# An antibody Fv modelled against a streptococcal S24 family peptidase

Target, an S24 family peptidase from Streptococcus salivarius (possibly a single domain): MPVHDIAFKVVGDSLEPSFFDDEVMFVMKDSVLRTGDICIVRLKCQYHVMKVSQNKDNGDILLNSLNSSKVPNTLSEKDDFTIFGKVVFM

Starting antibody Fv: VH: EVQLVESGGVVVQPGGSLRLSCAASGFTFSEYVMSWVRQAPGKGLEWVSLIMTSRKRTYYADSVKGRFTISRDNSKNSLYLQMSSLRAEDTALYYCASIQFVISSSGFYLKEVWGKGTTVTVSS VL: DIQMTQSPSSLSASVGDRVTITCQASQVIGYSLNWYQQKPGKAPKLLIYDADNLQTGVPSRFSGSGSGTDFTFTISSLQPEDIATYYCQQSNNYPETFGPGTKVDIK

A model of the two together, with the target as the first chain:
């Protein structure tokens, strides 16, 4: 079990293959995010599990949903969201 | 079955110390954020303290900072509140509560479990 | 600490009535506002989290709305089992302050 602040129980298969049903997702708050990190964001009272990437052409930070059936699939710095925390792995 | 059972509430003198315990069963304790909430007789709810699933992060109401210490022992499925420098205004029913954060295809939600509380009375 | 107020402090209504309770925070808390129900002699029960999200197992007659500093809790059709005290709670900042409560009775 990694050092973490909050644990989230994963229910269902929407985050496969990153997380399977009944797995625990460990989250650290107040973490610096890097390309490739998985984070949880809050947008309009909803929480989204996102992967951090960077647009190579202009350097913009992009967030891409791990749940392909959940909208929005992509967020950029101009979207009104907050970072809840960074997912940490064993 | 999921349960939280508080204990340790007694009558204690002003300036005294007391440790409350909360025993958890029926769930994986280490996955839950834990808190203490109190309610003075005939009064509303007052948030007291919270400890994250890791022991690193603890938070306190201003009214209890420096006097109360929240802690947890995940190997014993137990939450604690060490109280010192007790005052008359600390007289209350103390609830233990647990919060599980859940994420699913339908989104995020919380599961909460509360104990029945343990009564602390501070009087001479 | 963020201070919370509620209106009214108490109310009485008939079965089937629409009931509205308001809650106000002393500073902006976004959507981070929860509503709890507490029946006499029982522990509180979470009904609404993050302003408008209905907790699992809570009847659809309960709802919440608002953002920023002003929030509303509604029971669309009051039932006898809804006799309780209702508390708002902000969860934006620690300490997660409760409002003073609104006592709801049936006439």
């Amino acid at each position: 079990m990694p050092v973490h602040d909050i644990a989230f129980k994963v229910v269902g298969d929407s985050l496969e293959p990153s997380f399977f049903d009944d797995e625990v997702m460990f989250v650290m708050k107040d973490s610096v995010l890097r390309t490739g990190d998985i984070c949880i964001v809050r947008l309009k009272c909803q929480y989204h599990v996102m992967k951090v990437s960077q647009n190579k052409d202009n350097g913009d930070i992009l967030l891409n949903s791990l749940n392909s059936s959940k909208v929005p699939n992509t967020l950029s710095e101009k979207d009104d969201f907050t970072i809840f925390g960074k997912v940490v792995f064993m | 079955e999921v349960q939280l059972v508080e204990s340790g509430g007694v009558v204690v003198q002003p300036g005294g110390s007391l440790r409350l315990s909360c025993a958890a069963s029926g769930f994986t304790f280490s996955e839950y954020v834990m808190s203490w909430v109190r309610q003075a007789p005939g009064k509303g709810l007052e948030w007291v303290s919270l400890i994250m699933t890791s022991r690193k992060r603890t938070y306190y109401a201003d009214s209890v900072k420096g006097r109360f210490t929240i802690s947890r022992d995940n190997s014993k499925n137990s939450l604690y509140l060490q109280m010192s420098s007790l005052r008359a205004e600390d007289t209350a029913l103390y609830y233990c509560a647990s919060i599980q954060f859940v994420i699913s295809s339908s989104g995020f939600y919380l599961k909460e479990v509360w104990g029945k509380g343990t009564t602390v009375t501070v009087s001479s | 600490d963020i201070q919370m107020t509620q209106s009214p402090s108490s109310l009485s209504a008939s079965v089937g009535d629409r009931v509205t309770i308001t809650c106000q925070a002393s500073q902006v808390i976004g959507y981070s506002l929860n509503w709890y129900q507490q029946k006499p002699g029982k522990a509180p029960k979470l009904l609404i989290y993050d302003a408008d999200n209905l907790q699992t197992g809570v009847p659809s007659r309960f709802s919440g709305s608002g953002s920023g500093t002003d929030f509303t809790f509604t029971i669309s059709s009051l039932q006898p089992e809804d006799i309780a005290t209702y508390y708002c709670q902000q969860s934006n900042n620690y300490p997660e302050t409760f409002g003073p409560g609104t006592k709801v009775d049936i006439k």

The site lies mainly on target strands, including D5 to V10, V24 to F26 and Y47 to V49, together with neighbouring loops. It mixes nonpolar side chains with charged ones. All structures and outcomes here come from prediction, and no affinity has been measured.

Binder residues carry H: or L: for the heavy or light chain, and target residues have no prefix. Numbering is sequential along each chain. Each variant is built on and compared with the reference, the best design up to that point. The first reference is the starting Fv, which has no reliable modelled placement on the target.

## The heavy-chain loops and CDR-L1

H:M52R + H:F108W puts a positive charge in CDR-H2 and a larger ring in CDR-H3. Neither original residue has contacts that can be assigned. The pair is predicted to compromise affinity for the target. The placement stays uncertain, so no structural reason can be given, and neither swap can be blamed alone.

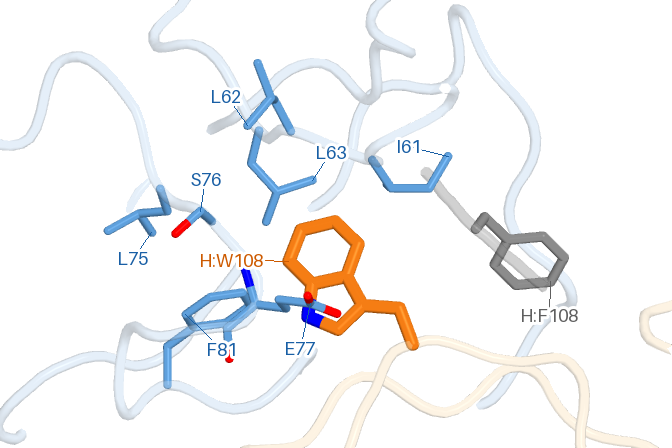
H:F108W near target I61, L62, L63 and F81, with the old binder laid onto the new pose; in close-ups the old side chain is gray, the new one orange and target residues blue. Each close-up shows one of several predicted models, with close polar atoms joined by dashes; a bond that most other predictions lack is treated as absent in the text.

L:Y31R exchanges a CDR-L1 tyrosine, also without known partners, for a long cationic side chain. In this variant, the modelled interaction is weakened. The Fv still finds no dependable position, leaving no contacts to explain the decline.

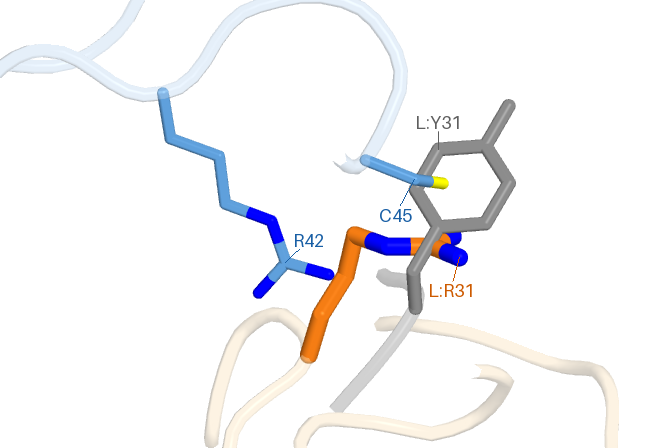
L:Y31R with target R42 and C45.

H:F101V replaces an unplaced aromatic ring in CDR-H3 with a small branched group. According to the prediction, it makes the binder worse at holding the target. Valine offers less nonpolar surface to bury, which may matter, but the complex is too uncertain to show it.

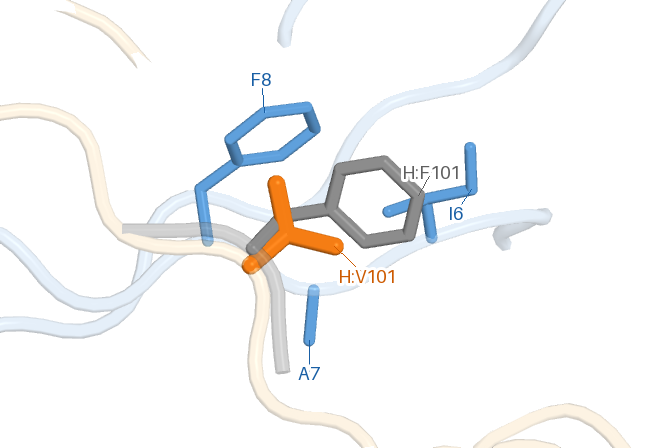
H:F101V with target I6, A7 and F8.

H:M52I + L:Y31S stiffens a CDR-H2 side chain and removes the CDR-L1 ring, neither of which has defined contacts. We would expect binding to be weaker than the reference's. The model again fails to settle, and the two effects cannot be separated.

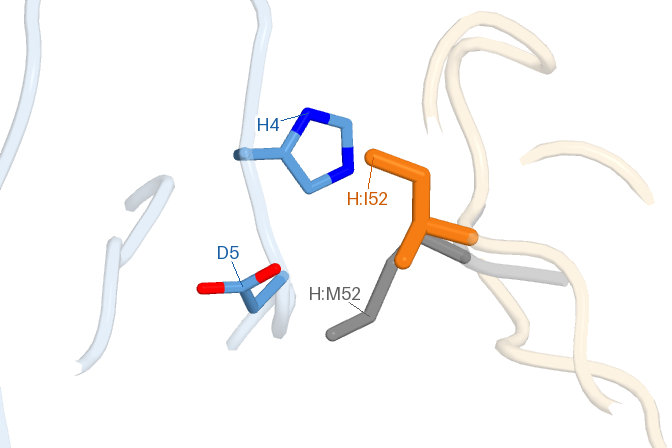
H:M52I near target H4 and D5, with the old binder laid onto the new pose.

H:S54R + H:K56G moves a positive charge along CDR-H2 and adds a flexible glycine, at positions with no established partners. These swaps lower predicted affinity. No credible arrangement emerges to say why, and the starting Fv remains the reference.

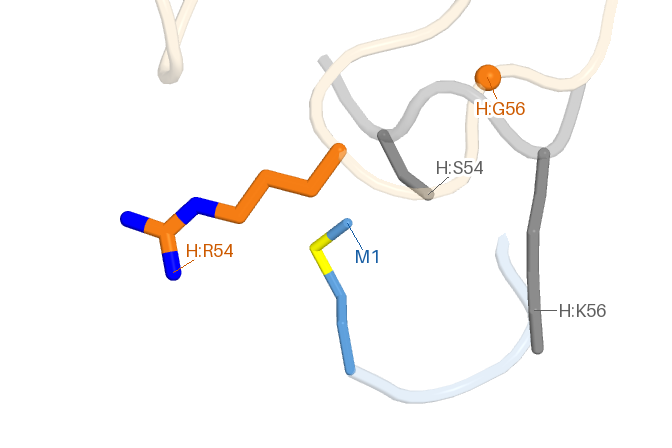
H:S54R + H:K56G near target M1, with the old binder laid onto the new pose.

## CDR-H3 and CDR-L3

H:I103W + H:F108W installs two tryptophans in CDR-H3, replacing residues whose contacts are undefined. The modelled interaction is greatly strengthened, and this variant becomes the reference.

The Fv now has a definite placement. H:W103 nestles among F8, L15, M25, I40, Y47 and V49, while its backbone hydrogen-bonds to the backbones of K9 and V11. H:W108 lies against F8, Y47 and F84. The likely explanation is that broad indole rings cover a hydrophobic patch while the backbone bonds fix the loop's register along the target. This variant alone cannot divide the credit between them.

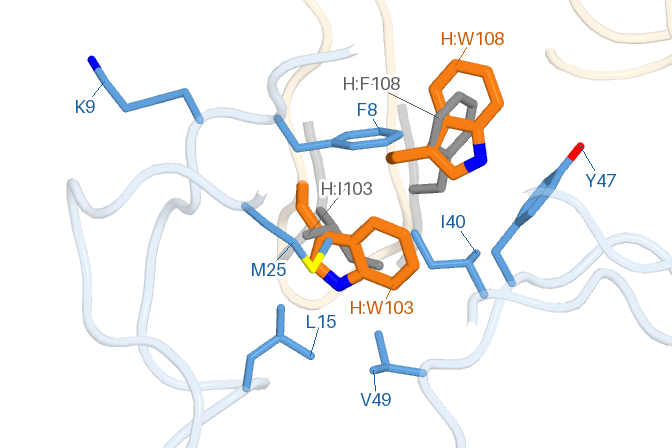
H:I103W + H:F108W with target F8, K9, L15, M25, I40, Y47 and V49.

L:E96Y replaces a CDR-L3 glutamate that has no persistent contact with the target. The prediction makes the binder better at holding the target, and the swap is carried forward. The tyrosine has no persistent contact in this model either, but L:S32 gains a hydrogen bond to K29. The benefit may be indirect, through a better-seated light chain or the removal of a charge that is costly to shield from water.

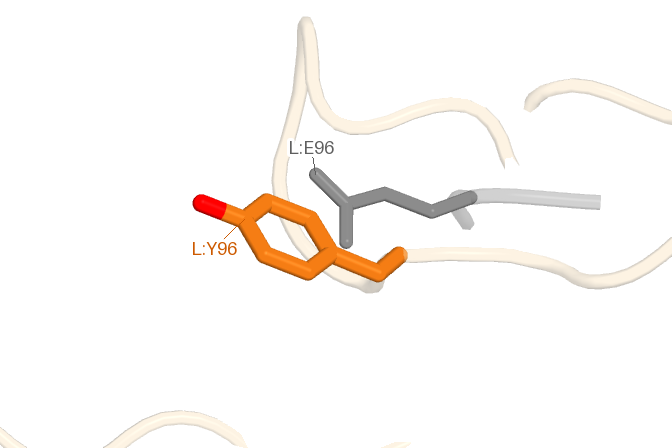
L:E96Y, with no target residue close enough to be drawn.

H:W103I restores isoleucine in place of the tryptophan that sits among F8, L15, M25, I40, Y47 and V49. Expected binding is far weaker than the reference's. The defined placement disappears even though H:W108 is still present. This isolates H:W103 as necessary in this design and suggests that hydrophobic character is insufficient here without the size and shape of the indole.

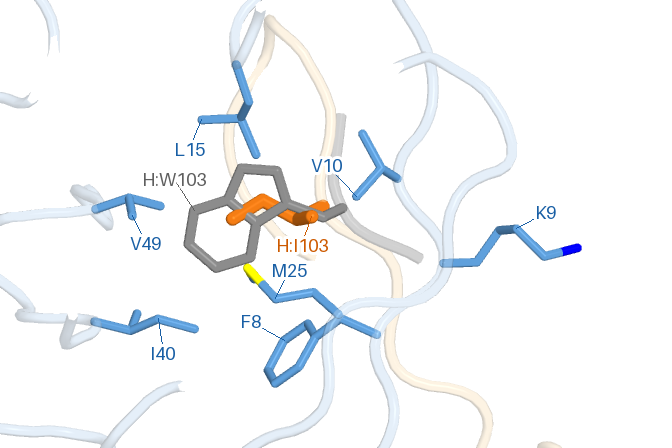
H:W103I with target F8, K9, V10, L15, M25, I40 and V49.

## The rim around K9, R42 and S14

H:E31S + L:Y31V shortens a side chain in each CDR1. H:E31 forms a salt bridge with K9, although it also lies near the like charge of D22, and L:Y31 rests against R42. The pair severely compromises predicted affinity. H:S31 keeps no lasting contact, whereas L:V31 still touches R42. Leaving K9 without a partner at this position is one plausible cost, and offering R42 a smaller, purely nonpolar neighbour is another. Their shares are unknown.

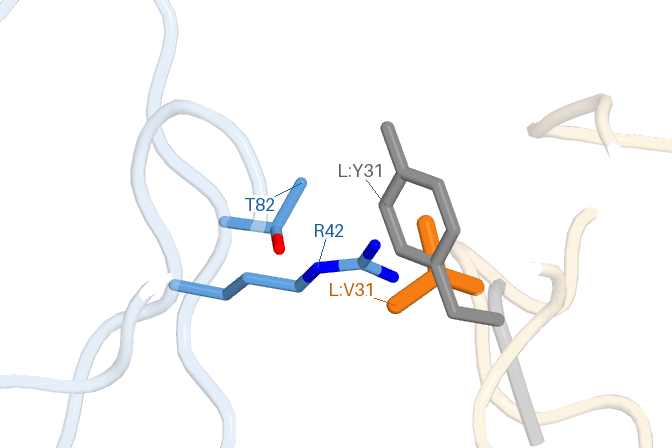
L:Y31V with target R42 and T82.

H:S105K lengthens a CDR-H3 serine that only grazes V11 and S14. The computed interaction is weakened. The lysine lies against S14 but gains no salt bridge, so the added contact probably fails to repay the cost of confining a flexible, charged side chain.

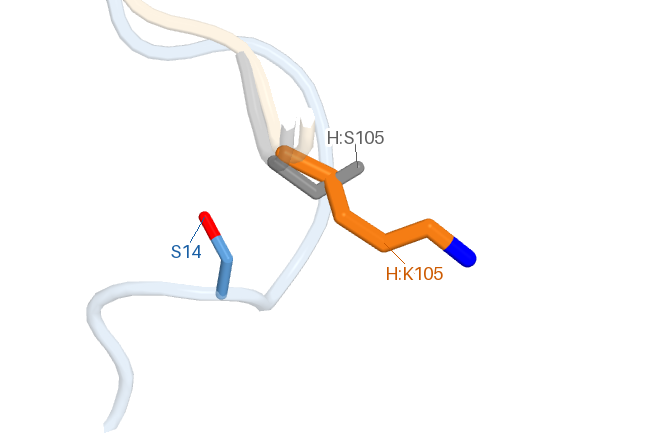
H:S105K with target S14.

## The aromatic patch and the K29 edge

H:W108L shrinks the residue that covers F8, Y47 and F84. According to the prediction, the binder becomes worse at holding the target. Leucine keeps F8 and Y47 but misses F84, and the Fv shifts. New contacts form with D5, H48 and K44, while the L:S32 hydrogen bond to K29, a light-chain salt bridge to R42 and the H:S54 contact with M1 are lost. The large ring seems to help set the angle at which both chains meet the target.

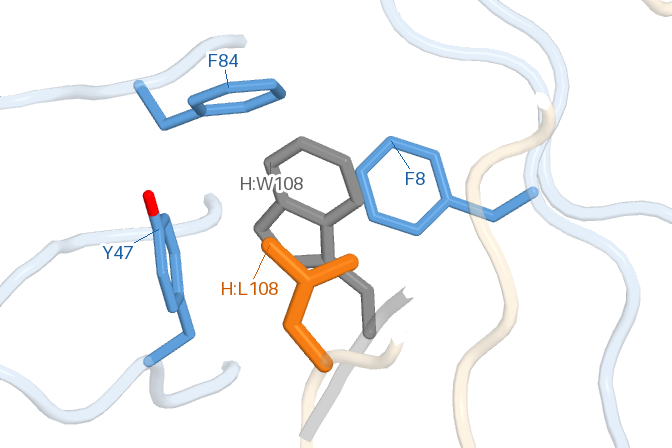
H:W108L with target F8, Y47 and F84.

L:S91M puts a longer, nonpolar side chain at a CDR-L3 position that just brushes K29. We would expect stronger binding than the reference's, and this variant takes its place. Methionine makes equally marginal contact with K29, so the target contacts do not explain the gain. Improved packing within the Fv is possible but unproven.

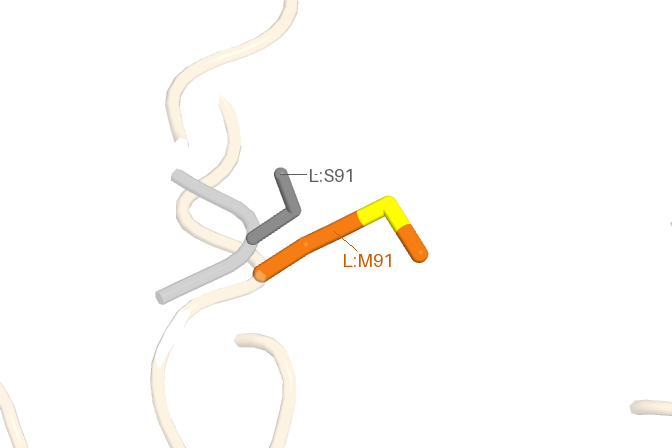
L:S91M, with no target residue near enough to be drawn.

H:W108V + L:N92D alters the tryptophan on F8, Y47 and F84 along with an asparagine at the fringe of K29. The combination reduces predicted affinity. Valine reaches only F8 and Y47, and the aspartate forms no salt bridge with K29. H:T53 gains a hydrogen bond to the target histidine H4, and H:R57 pairs with D5, but light-chain hydrogen bonds to K29 and D30 vanish, as does the contact with M1. The result resembles that of H:W108L, though L:N92D may contribute.

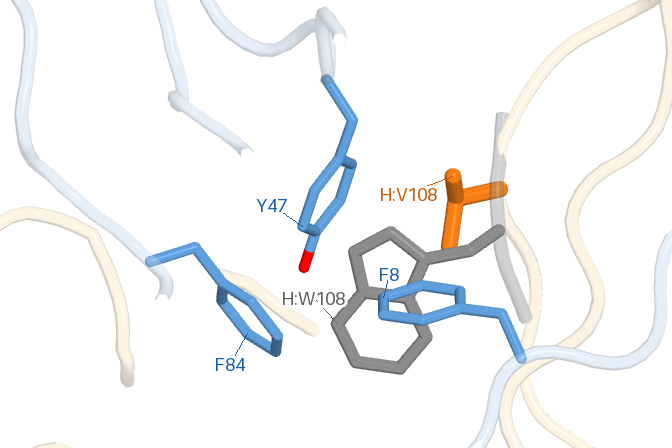
H:W108V with target F8, Y47 and F84.

## The CDR1 loops and the N-terminal strand

H:E31T + L:S32L replaces the glutamate that pairs with K9 near D22, and the serine that hydrogen-bonds to K29. The modelled interaction is strengthened, and both swaps enter the reference.

H:T31 hydrogen-bonds to K9 and touches V24, while L:L32 lies against K29 and F84. The Fv shifts, bringing H:Y32 onto K9 and moving H:M52 from H4 to A7 and F26. H:W108 gives up F84, and H:S54 leaves M1. Threonine plausibly satisfies K9 without repelling D22, and it has a methyl group for V24 that serine lacks. Leucine suits the ring of F84 and the hydrocarbon stem of K29. Neither swap is tested alone, but the K9 salt bridge is evidently dispensable in this combination.

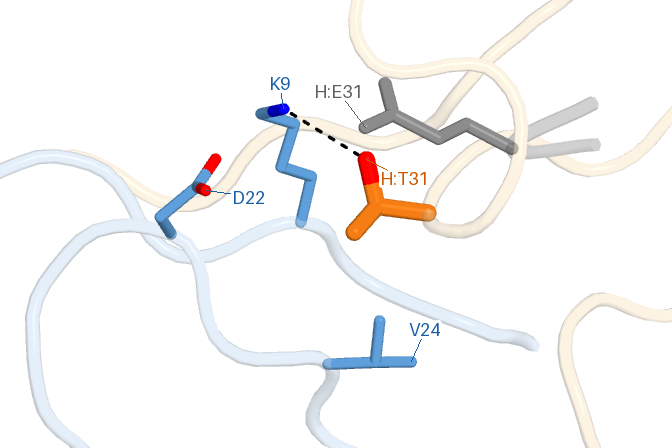
H:E31T with target K9, D22 and V24.

H:W108I + L:Y96L makes two aromatic residues aliphatic. In the current reference, H:W108 contacts F8 and Y47, and L:Y96 both touches and hydrogen-bonds to H4. The prediction makes the binder much worse at holding the target. Isoleucine keeps both neighbours, but L:L96 has no stable partner. The Fv moves, and although H:T53 picks up H4, H:T31 and H:Y32 lose their hold on the K9 and V24 region. Both rings may support the orientation, but their separate effects are unresolved.

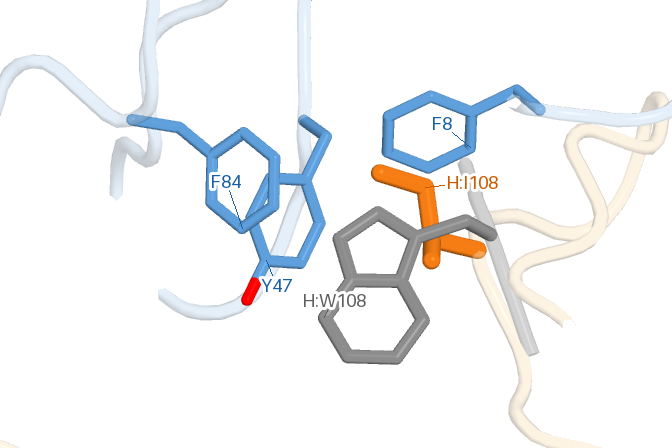
H:W108I with target F8, Y47 and F84.

H:T53V substitutes a methyl for the hydroxyl of a CDR-H2 threonine that skims A7, V24 and F26. Binding is expected to be weaker than the reference's. Valine meets M1 and H:Q100 gains contact with K9, but H:T31 loses K9 and V24, and H:Y32 loses K9. Despite its similar shape, valine appears to disturb the seating of the adjacent CDR-H1.

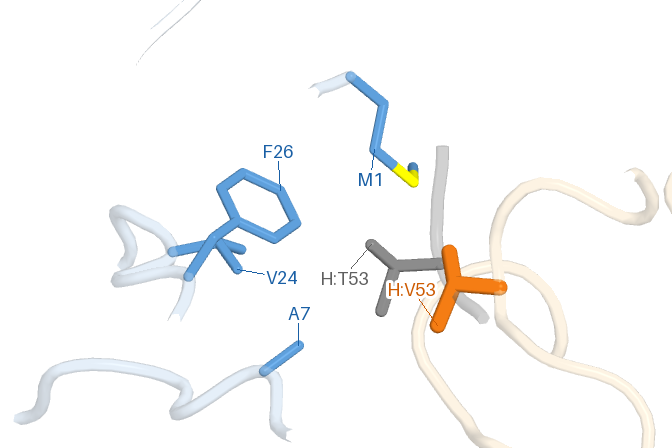
H:T53V with target M1, A7, V24 and F26.

L:Y31E places an acid where tyrosine rests against R42. The swap leaves predicted affinity about the same and is not adopted. Glutamate retains the contact and adds a salt bridge to R42, while H:M52 gains I6. The ion pair may merely offset the lost ring and the cost of stripping water from the charges.

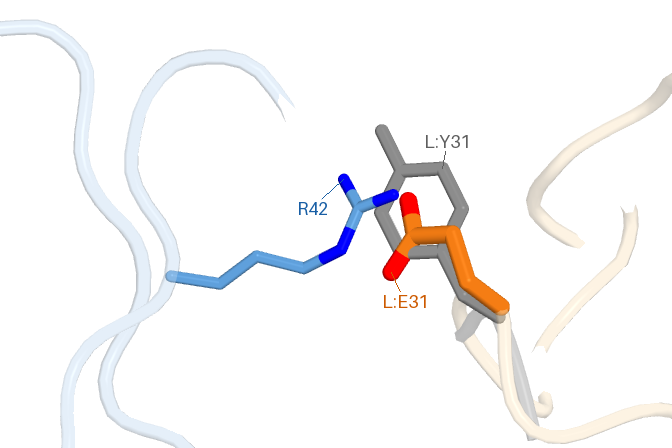
L:Y31E with target R42.

## The assembled interface

The best design carries H:E31T + H:I103W + H:F108W + L:S32L + L:S91M + L:E96Y. Its predicted binding is far better than that of the starting Fv, and its interface is modelled with confidence.

Final Fv: VH: EVQLVESGGVVVQPGGSLRLSCAASGFTFSTYVMSWVRQAPGKGLEWVSLIMTSRKRTYYADSVKGRFTISRDNSKNSLYLQMSSLRAEDTALYYCASIQFVWSSSGWYLKEVWGKGTTVTVSS VL: DIQMTQSPSSLSASVGDRVTITCQASQVIGYLLNWYQQKPGKAPKLLIYDADNLQTGVPSRFSGSGSGTDFTFTISSLQPEDIATYYCQQMNNYPYTFGPGTKVDIK

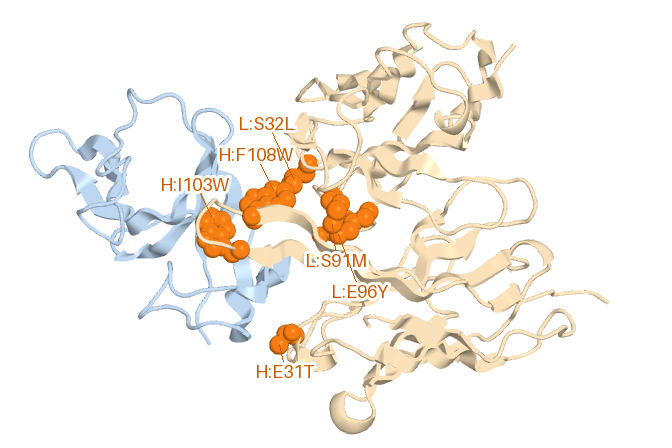
The whole final complex, with the target pale blue, the binder pale orange and side chains that differ from the start as orange spheres.

The predictions favor, above all, a large aromatic anchor at H:103, where tryptophan meets F8, L15, M25, I40, Y47, H48 and V49. CDR-H3 also pairs backbone to backbone with K9 and V11 through H:F101 and H:W103. A second tryptophan at H:108 covers F8 and Y47.

Around this core, the models favor side chains that match the mixed surface. Threonine at H:31 serves K9 and V24, in combination with leucine at L:32 against K29 and F84. Tyrosine at L:96 engages H4, and methionine at L:91 helps for reasons that remain unclear. Unchanged residues supply charge pairing, H:R57 with D5 and L:D50 with R42, while L:31 accepts either tyrosine or glutamate beside R42.

The predictions argue against smaller aliphatic residues at H:103 or H:108, lysine at H:105 and valine at H:53. An added contact or salt bridge does not by itself improve predicted binding, particularly when the rest of the interface loses its hold.